Shaping a nanobody against a DUF1934 protein

The starting design is a 117-residue nanobody with no settled position on its target, a DUF1934 domain-containing protein from Halobacteroidaceae. Every structure and binding outcome here is computed, and none comes from measurement.

Target: MTKEVSIKITGKQKNGTEETEINNHTKGKFYNKQGTYYLRYQEEAKGLKGVNTTLKIEDNQVTLIRQGKVRTIQEFMPQTKTKFDYKTPYGRLELEIEVEILNVNIGSRAGEINLKYQLYDKQGLIGTNWLNIVYKEE

Starting nanobody: QVQLVESGGGLVQSGDSLRLSCTASGRVSLFASIGWYRQAPGKRRELVADILFDGTTNYADSVKGRFTISRDNTKDTVYLQMNSLKPEDTAVYYCNAEGLIIRVQYWGKGTQVTVSS

Backbone model:
């Protein structure tokens, strides 16, 4: 059963003493397919407009899937380093995520995903990031 | 550790040109957008020009035809060529970028541009 939801997405990055935050509010769909939960919405950032994002939510893993002119699959698993490709019209980027915290509270009418991780490129640590996603049935 | 460092500001006369540079500590190709905002005394910060991930450029109406934004991915630098400068272009110019993967905003410390009559 697919539900219409409001979604609040907060991103935070800490680099040394400097802290940067994004607050985004959007609408999306929440559904269960064969025991796996999905949260799907369109990206609204400049340069990503029209890109669809799907969060595949499992017991101990969240997978972020982007489709459109940008394509990526990012796996968030507790206490795990994972590499991923970020595919663009101009090339492929290879990045790495190290997950420190993953908390998932999924309900039929509302839910929350809380995530703390480090992001790396070839030159090293980019930053420590917090991602908080809250959805609520409309 | 993404940092944006502006350079190229200064004092010039009306009609002169300046070229601003913004160098990123990371790869500039990793931004969903990167560009320039400006803030004059007592005014709101306004977009001047930016380059999106796909290469699309955008300009404020007040600078179209006079300013050109460009990107050099090999130097991780974005340039703002400012021609036919006017006193009303006087402002602090800030480099701004938004991350492609994580939608985090990055701001430079700004560079002063002063255009005298």
């Amino acid at each position: 059963m697919t539900k219409e939801v409001s979604i609040k997405i907060t991103g935070k990055q800490k680099n040394g003493t400097e802290e940067t935050e994004i607050n985004n509010h959007t609408k999306g769909k929440f559904y269960n397919k064969q025991g796996t939960y999905y949260l799907r919405y369109q990206e609204e950032a400049k340069g990503l407009k029209g890109v669809n994002t799907t969060l595949k939510i499992e017991d101990n893993q969240v997978t972020l899937i982007r489709q459109g002119k940008v394509r990526t699959i990012q796996e968030f698993m507790p206490q795990t380093k994972t590499k991923f490709d970020y595919k663009t019209p101009y090339g492929r980027l290879e990045l790495e995520i190290e997950v420190e915290i993953l908390n998932v509270n999924i309900g039929s009418r509302a839910g929350e995903i809380n995530l703390k991780y480090q992001l790396y490129d070839k030159q090293g640590l980019i930053g420590t990031n917090w991602l908080n996603i809250v959805y609520k049935e409309e | 550790q993404v940092q944006l460092v502006e350079s190229g500001g200064g004092l010039v006369q009306s009609g002169d040109s300046l070229r601003l540079s913004c160098t990123a500590s990371g790869r500039v190709s990793l931004f969903a957008s990167i560009g320039w905002y400006r803030q004059a005394p007592g005014k709101r910060r306004e977009l001047v020009a930016d380059i999106l991930f796909d290469g699309t450029t955008n300009y404020a109406d007040s600078v179209k035809g006079r300013f050109t934004i460009s990107r050099d991915n090999t130097k991780d630098t974005v340039y703002l060529q400012m021609n036919s400068l006017k006193p009303e272009d006087t402002a602090v110019y800030y480099c701004n970028a938004e991350g492609l993967i994580i939608r985090v905003q990055y701001w430079g410390k700004g560079t002063q541009v002063t255009v005298s009559s």

Numbering runs sequentially along each chain rather than by an antibody scheme. Swaps are always in the nanobody, and target residues are marked as such. Each trial is compared with the parent, the best design so far.

Trial 1. Up, down or flat: how does L100F affect predicted binding?

Result: Flat. An aromatic ring replaces leucine in CDR3, but neither version docks convincingly, so there are no reliable contacts to compare. The parent stays.

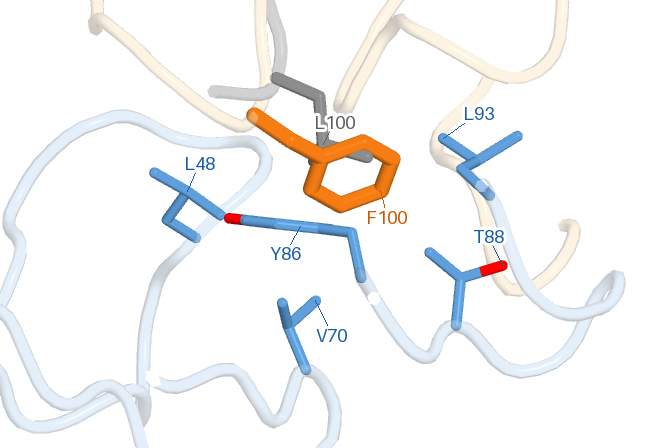
L100F near target V70, Y86 and L93, with the old side chain gray, the new one orange and target residues blue. These views use one predicted model apiece and draw its polar contacts as dashes; a bond that most other predictions lack is treated as absent in the text.

Trial 2. Is E98D/V104P predicted to weaken the interaction?

Result: Yes, it weakens, and the pair is dropped. One swap shortens a CDR3 acid and the other stiffens the loop's backbone. Without a dependable pose, the cause is unclear.

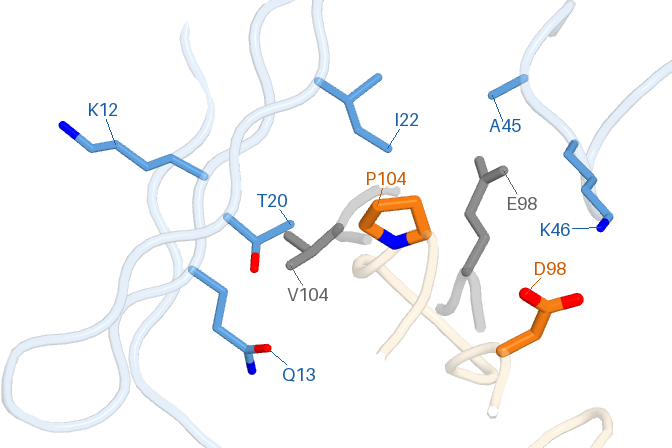
E98D/V104P near target Q13, I22, A45 and K46.

Trial 3. Can I order R103K without expecting to lose binding?

Result: Yes, predicted binding holds steady. Lysine keeps this CDR3 position positively charged, and the pose remains uncertain. The parent is unchanged.

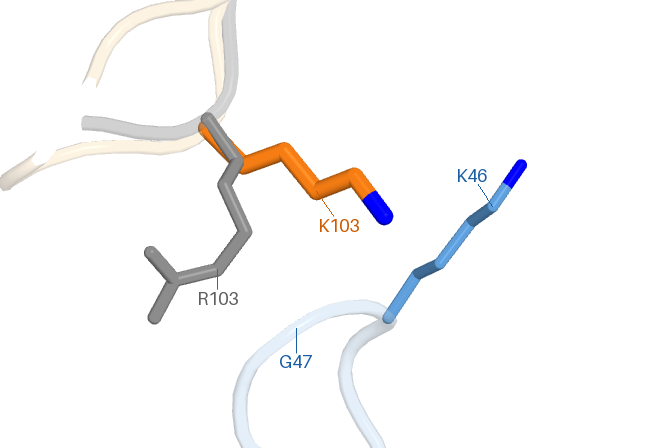
R103K near target K46 and G47, with the old binder laid onto the new pose.

Trial 4. Is predicted binding preserved in F53H?

Result: Yes, essentially. A smaller, more polar ring in CDR2 leaves the docking unresolved, and the swap is not kept.

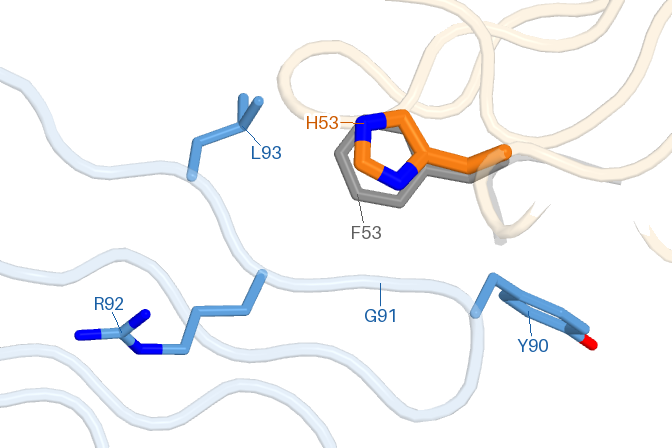
F53H near target Y90, R92 and L93, with the old binder laid onto the new pose.

Trial 5. Would Y106F be worth keeping for binding?

Result: Not especially; predicted binding barely changes. CDR3 loses a hydroxyl, and the nanobody still finds no definite site.

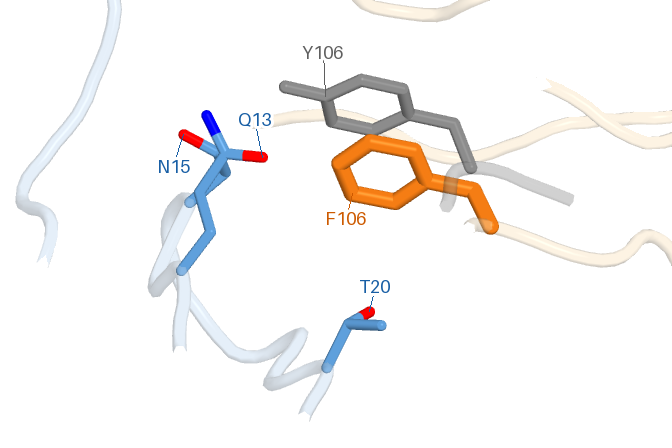
Y106F near target Q13, N15 and T20.

Trial 6. Up, down or flat: what is predicted for R27K/G55M?

Result: Down, so neither swap is kept. CDR1 trades one positive side chain for another, while CDR2 loses a flexible glycine. No trustworthy contacts explain the decline.

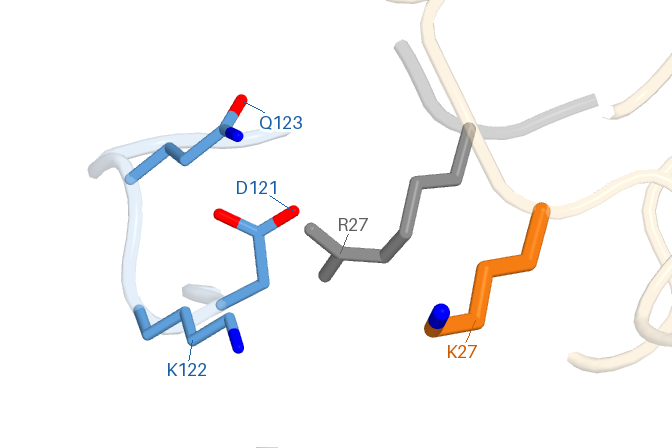
R27K near target D121, K122 and Q123.

Trial 7. Does L100Y weaken the modelled interaction?

Result: No, it is essentially unaffected. Like phenylalanine, tyrosine at this CDR3 position fails to settle the pose. The starting design remains the parent.

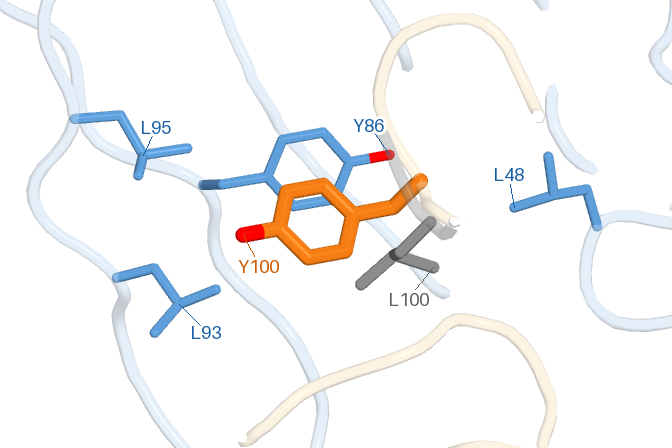
L100Y near target L48, Y86, L93 and L95.

Trial 8. Can I order F53I without expecting to lose binding?

Result: Yes, predicted binding improves greatly. The nanobody now docks in a defined way, with I53 in CDR2 resting against target V70, T88 and Y90. A compact, branched hydrocarbon probably fits among these loop residues better than the flat rings of phenylalanine or histidine. This variant becomes the parent.

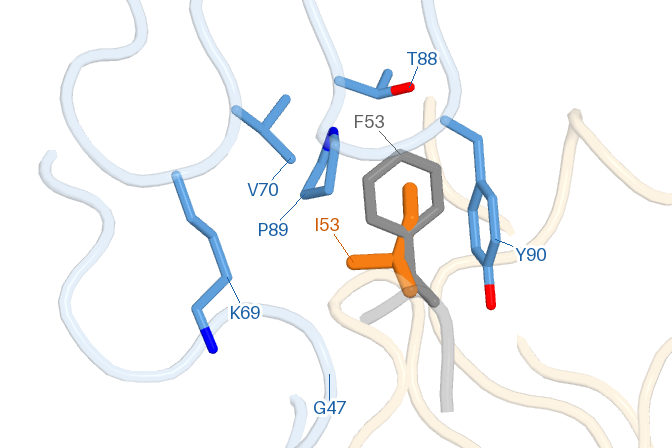
F53I near target V70, T88 and Y90.

Trial 9. Is predicted binding preserved in R103Y?

Result: Yes, essentially. In CDR3, arginine lies against target I22 and A45 and hydrogen-bonds to N24. Tyrosine instead contacts target I9, E43 and L131 and hydrogen-bonds to Y41, E43 and R66. The nanobody gains contacts elsewhere too, but L100 leaves target V70 and I102 leaves target G11. Gains and losses may cancel, and the parent stays.

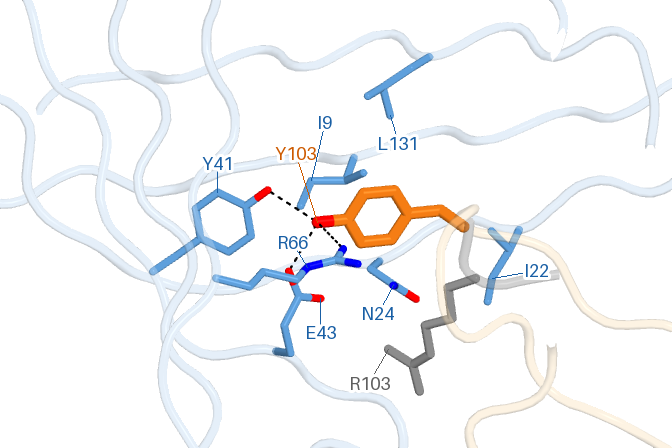
R103Y near target I9, Y41, E43, R66 and L131.

Trial 10. Would L52D be worth keeping for binding?

Result: No, predicted binding declines. Leucine in CDR2 packs against target K46 and G47, whereas aspartate retains only G47, and new contacts elsewhere do not compensate. An acid near a lysine looks attractive, but this position seems better served by nonpolar contact with that lysine's long side chain.

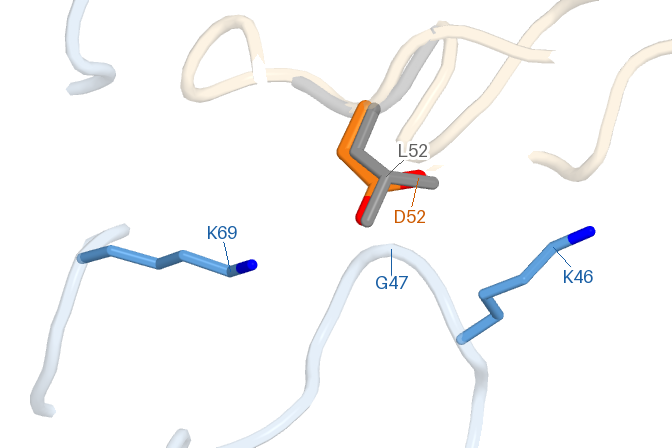
L52D near target K46, G47 and K69.

Trial 11. Up, down or flat: how does I101V affect predicted binding?

Result: Up. Isoleucine in CDR3 contacts target Y86, L95 and L119. Valine gives up L95, keeps the other two and adds a hydrogen bond from its backbone to target R66. Neighboring I102 gains target I22 and loses G11, while R103 leaves target I22. The smaller side chain may let the loop seat more closely. The parent now carries F53I/I101V.

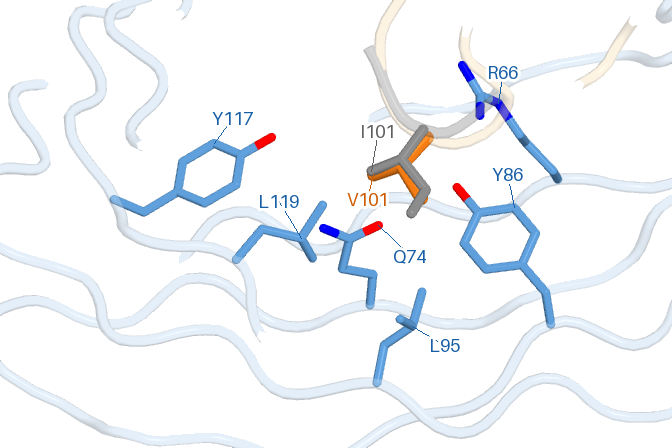
I101V near target R66, Y86, L95 and L119.

Trial 12. Is G26Q/I53K predicted to weaken the interaction?

Result: Yes, severely, and the pair is discarded. In the parent, the G26 backbone in CDR1 hydrogen-bonds to target Q123, and I53 sits against target V70, T88 and Y90. The variant has no reliable pose. Charge in that largely nonpolar patch is a plausible cause, but losing the glycine could also matter.

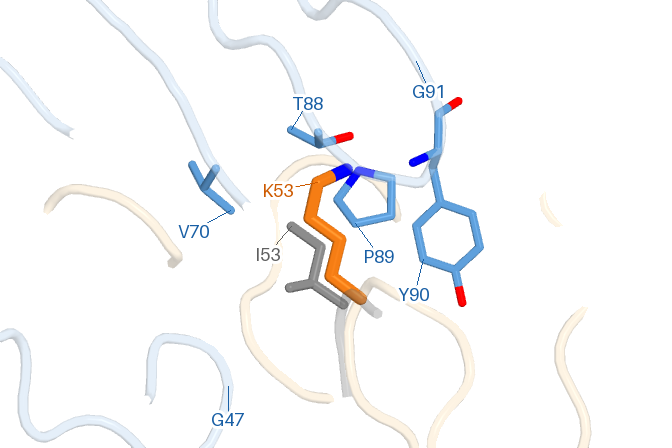
I53K near target V70, T88 and Y90, with the variant laid onto the earlier design's pose.

Trial 13. Can I order V104Y/Y106Q without expecting to lose binding?

Result: No, predicted binding drops sharply. Valine contacts target Q13, T20 and I22, and the bulkier Y104 loses T20. Y106 hydrogen-bonds to target Q13, whereas glutamine only grazes N15. I102 also slips from target I22 and L131 toward Y117. This end of CDR3 appears to lose its fit along the target's strands, though neither swap can be singled out. The parent stays.

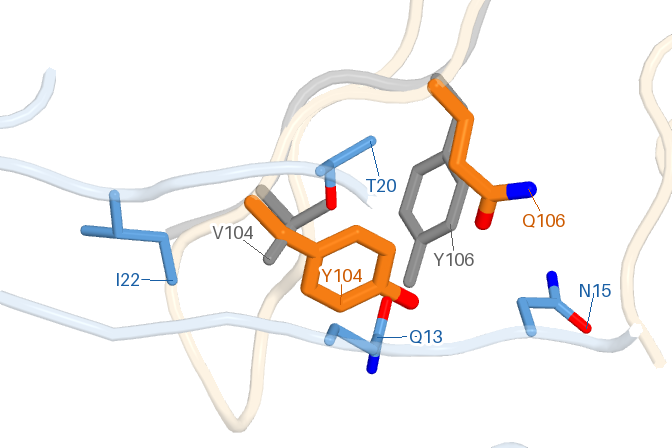
V104Y/Y106Q near target Q13, N15, T20 and I22.

Trial 14. Is predicted binding preserved in E98F/V101L?

Result: No, it is much reduced. In CDR3, E98 only brushes target A45 and K46, while phenylalanine presses against K46. L101 reaches target L95 but lacks valine's backbone bond to target R66. Despite some new contacts, R27 loses its hydrogen bond to the target G124 backbone, and I102 leaves target I22 and L131. The added bulk of either swap may displace the loop. Both are dropped.

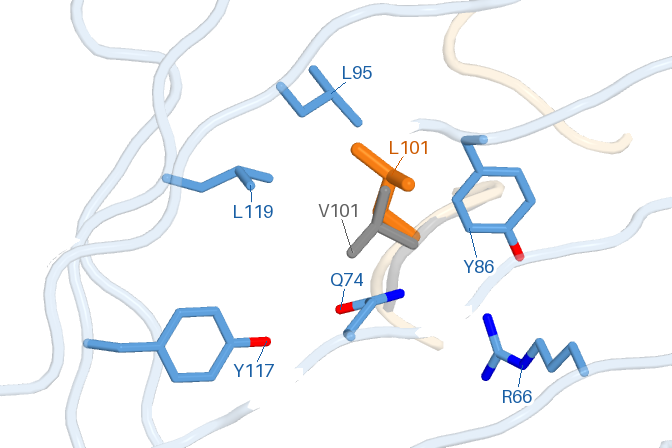
V101L near target R66, Y86, L95 and L119.

Trial 15. Would I102L be worth keeping for binding?

Result: Not especially; predicted binding hardly moves. Both isomers at this CDR3 position contact target I22, N129 and L131, so moving the branch seems to matter little. The parent is retained.

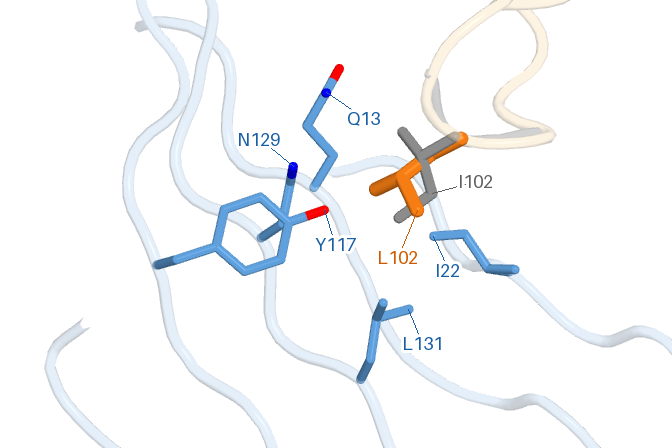
I102L near target I22, N129 and L131.

Trial 16. Up, down or flat: what is predicted for I53S?

Result: Far down, and the swap is dropped. Serine hydrogen-bonds to the backbone of target G47 but gives up isoleucine's packing against target V70, T88 and Y90. Taken with the rings tried earlier, this suggests the site needs enough nonpolar bulk in a compact shape.

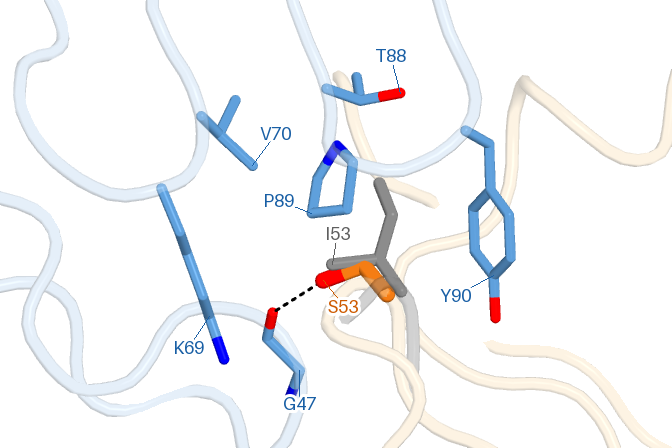
I53S near target G47, V70, T88 and Y90.

Trial 17. Does I102L/R103P weaken the modelled interaction?

Result: No, it tightens, and both swaps are kept. Residue 102 moves from target I22 and L131 to G11 and K12, retaining N129. Proline gives up arginine's hydrogen bond to target N24, keeps A45 and adds I22. Elsewhere, the S25 backbone bonds to target Q123 and E98 packs against target A45, while L52 leaves target G47. Since I102L alone is neutral, the gain appears to need proline, alone or together with leucine, perhaps because it holds CDR3 in a suitable bend.

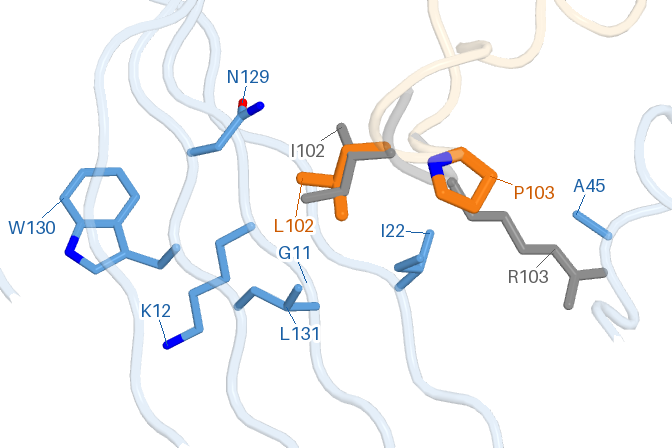
I102L/R103P near target G11, K12, I22, A45 and N129.

The best design overall is F53I/I101V/I102L/R103P. It has a well-defined modelled interface and is predicted to bind far better than the start.

Final nanobody: QVQLVESGGGLVQSGDSLRLSCTASGRVSLFASIGWYRQAPGKRRELVADILIDGTTNYADSVKGRFTISRDNTKDTVYLQMNSLKPEDTAVYYCNAEGLVLPVQYWGKGTQVTVSS

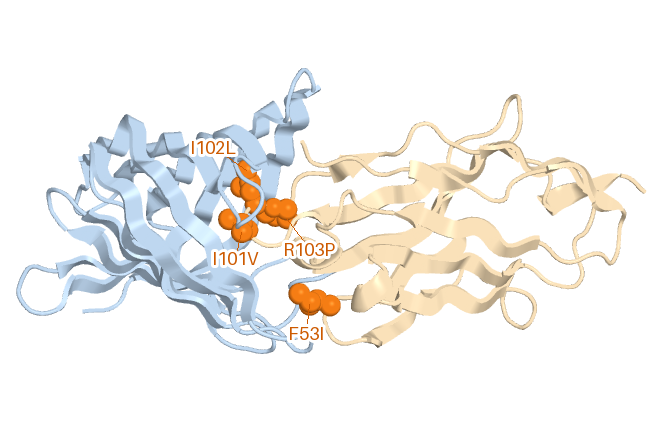
The final complex, with the target pale blue, the nanobody pale orange and side chains that differ from the start as orange spheres.

The predictions favor a compact, branched hydrophobic residue at nanobody position 53, against target V70, T88 and Y90. In CDR3 they favor a small valine at 101 against target Y86 and L119, with the backbones of 100 and 101 bonding to target R66. They also favor leucine at 102 paired with proline at 103, which lies against target I22 and A45. V104 and Y106 are best retained beside target Q13, as is the nonpolar L52 against target K46.

Modelled salt bridges complete the interface: nanobody R27 with target D121, D50 with target K46, and D54 with target K69. Their individual contributions are not isolated.

The predictions argue against rings or serine at 53 and an acid at 52. G26Q/I53K, V104Y/Y106Q and E98F/V101L are also strongly disfavored, though only as pairs. This target appears to reward side chains that let the loops seat closely more than added bulk or extra side-chain hydrogen bonds.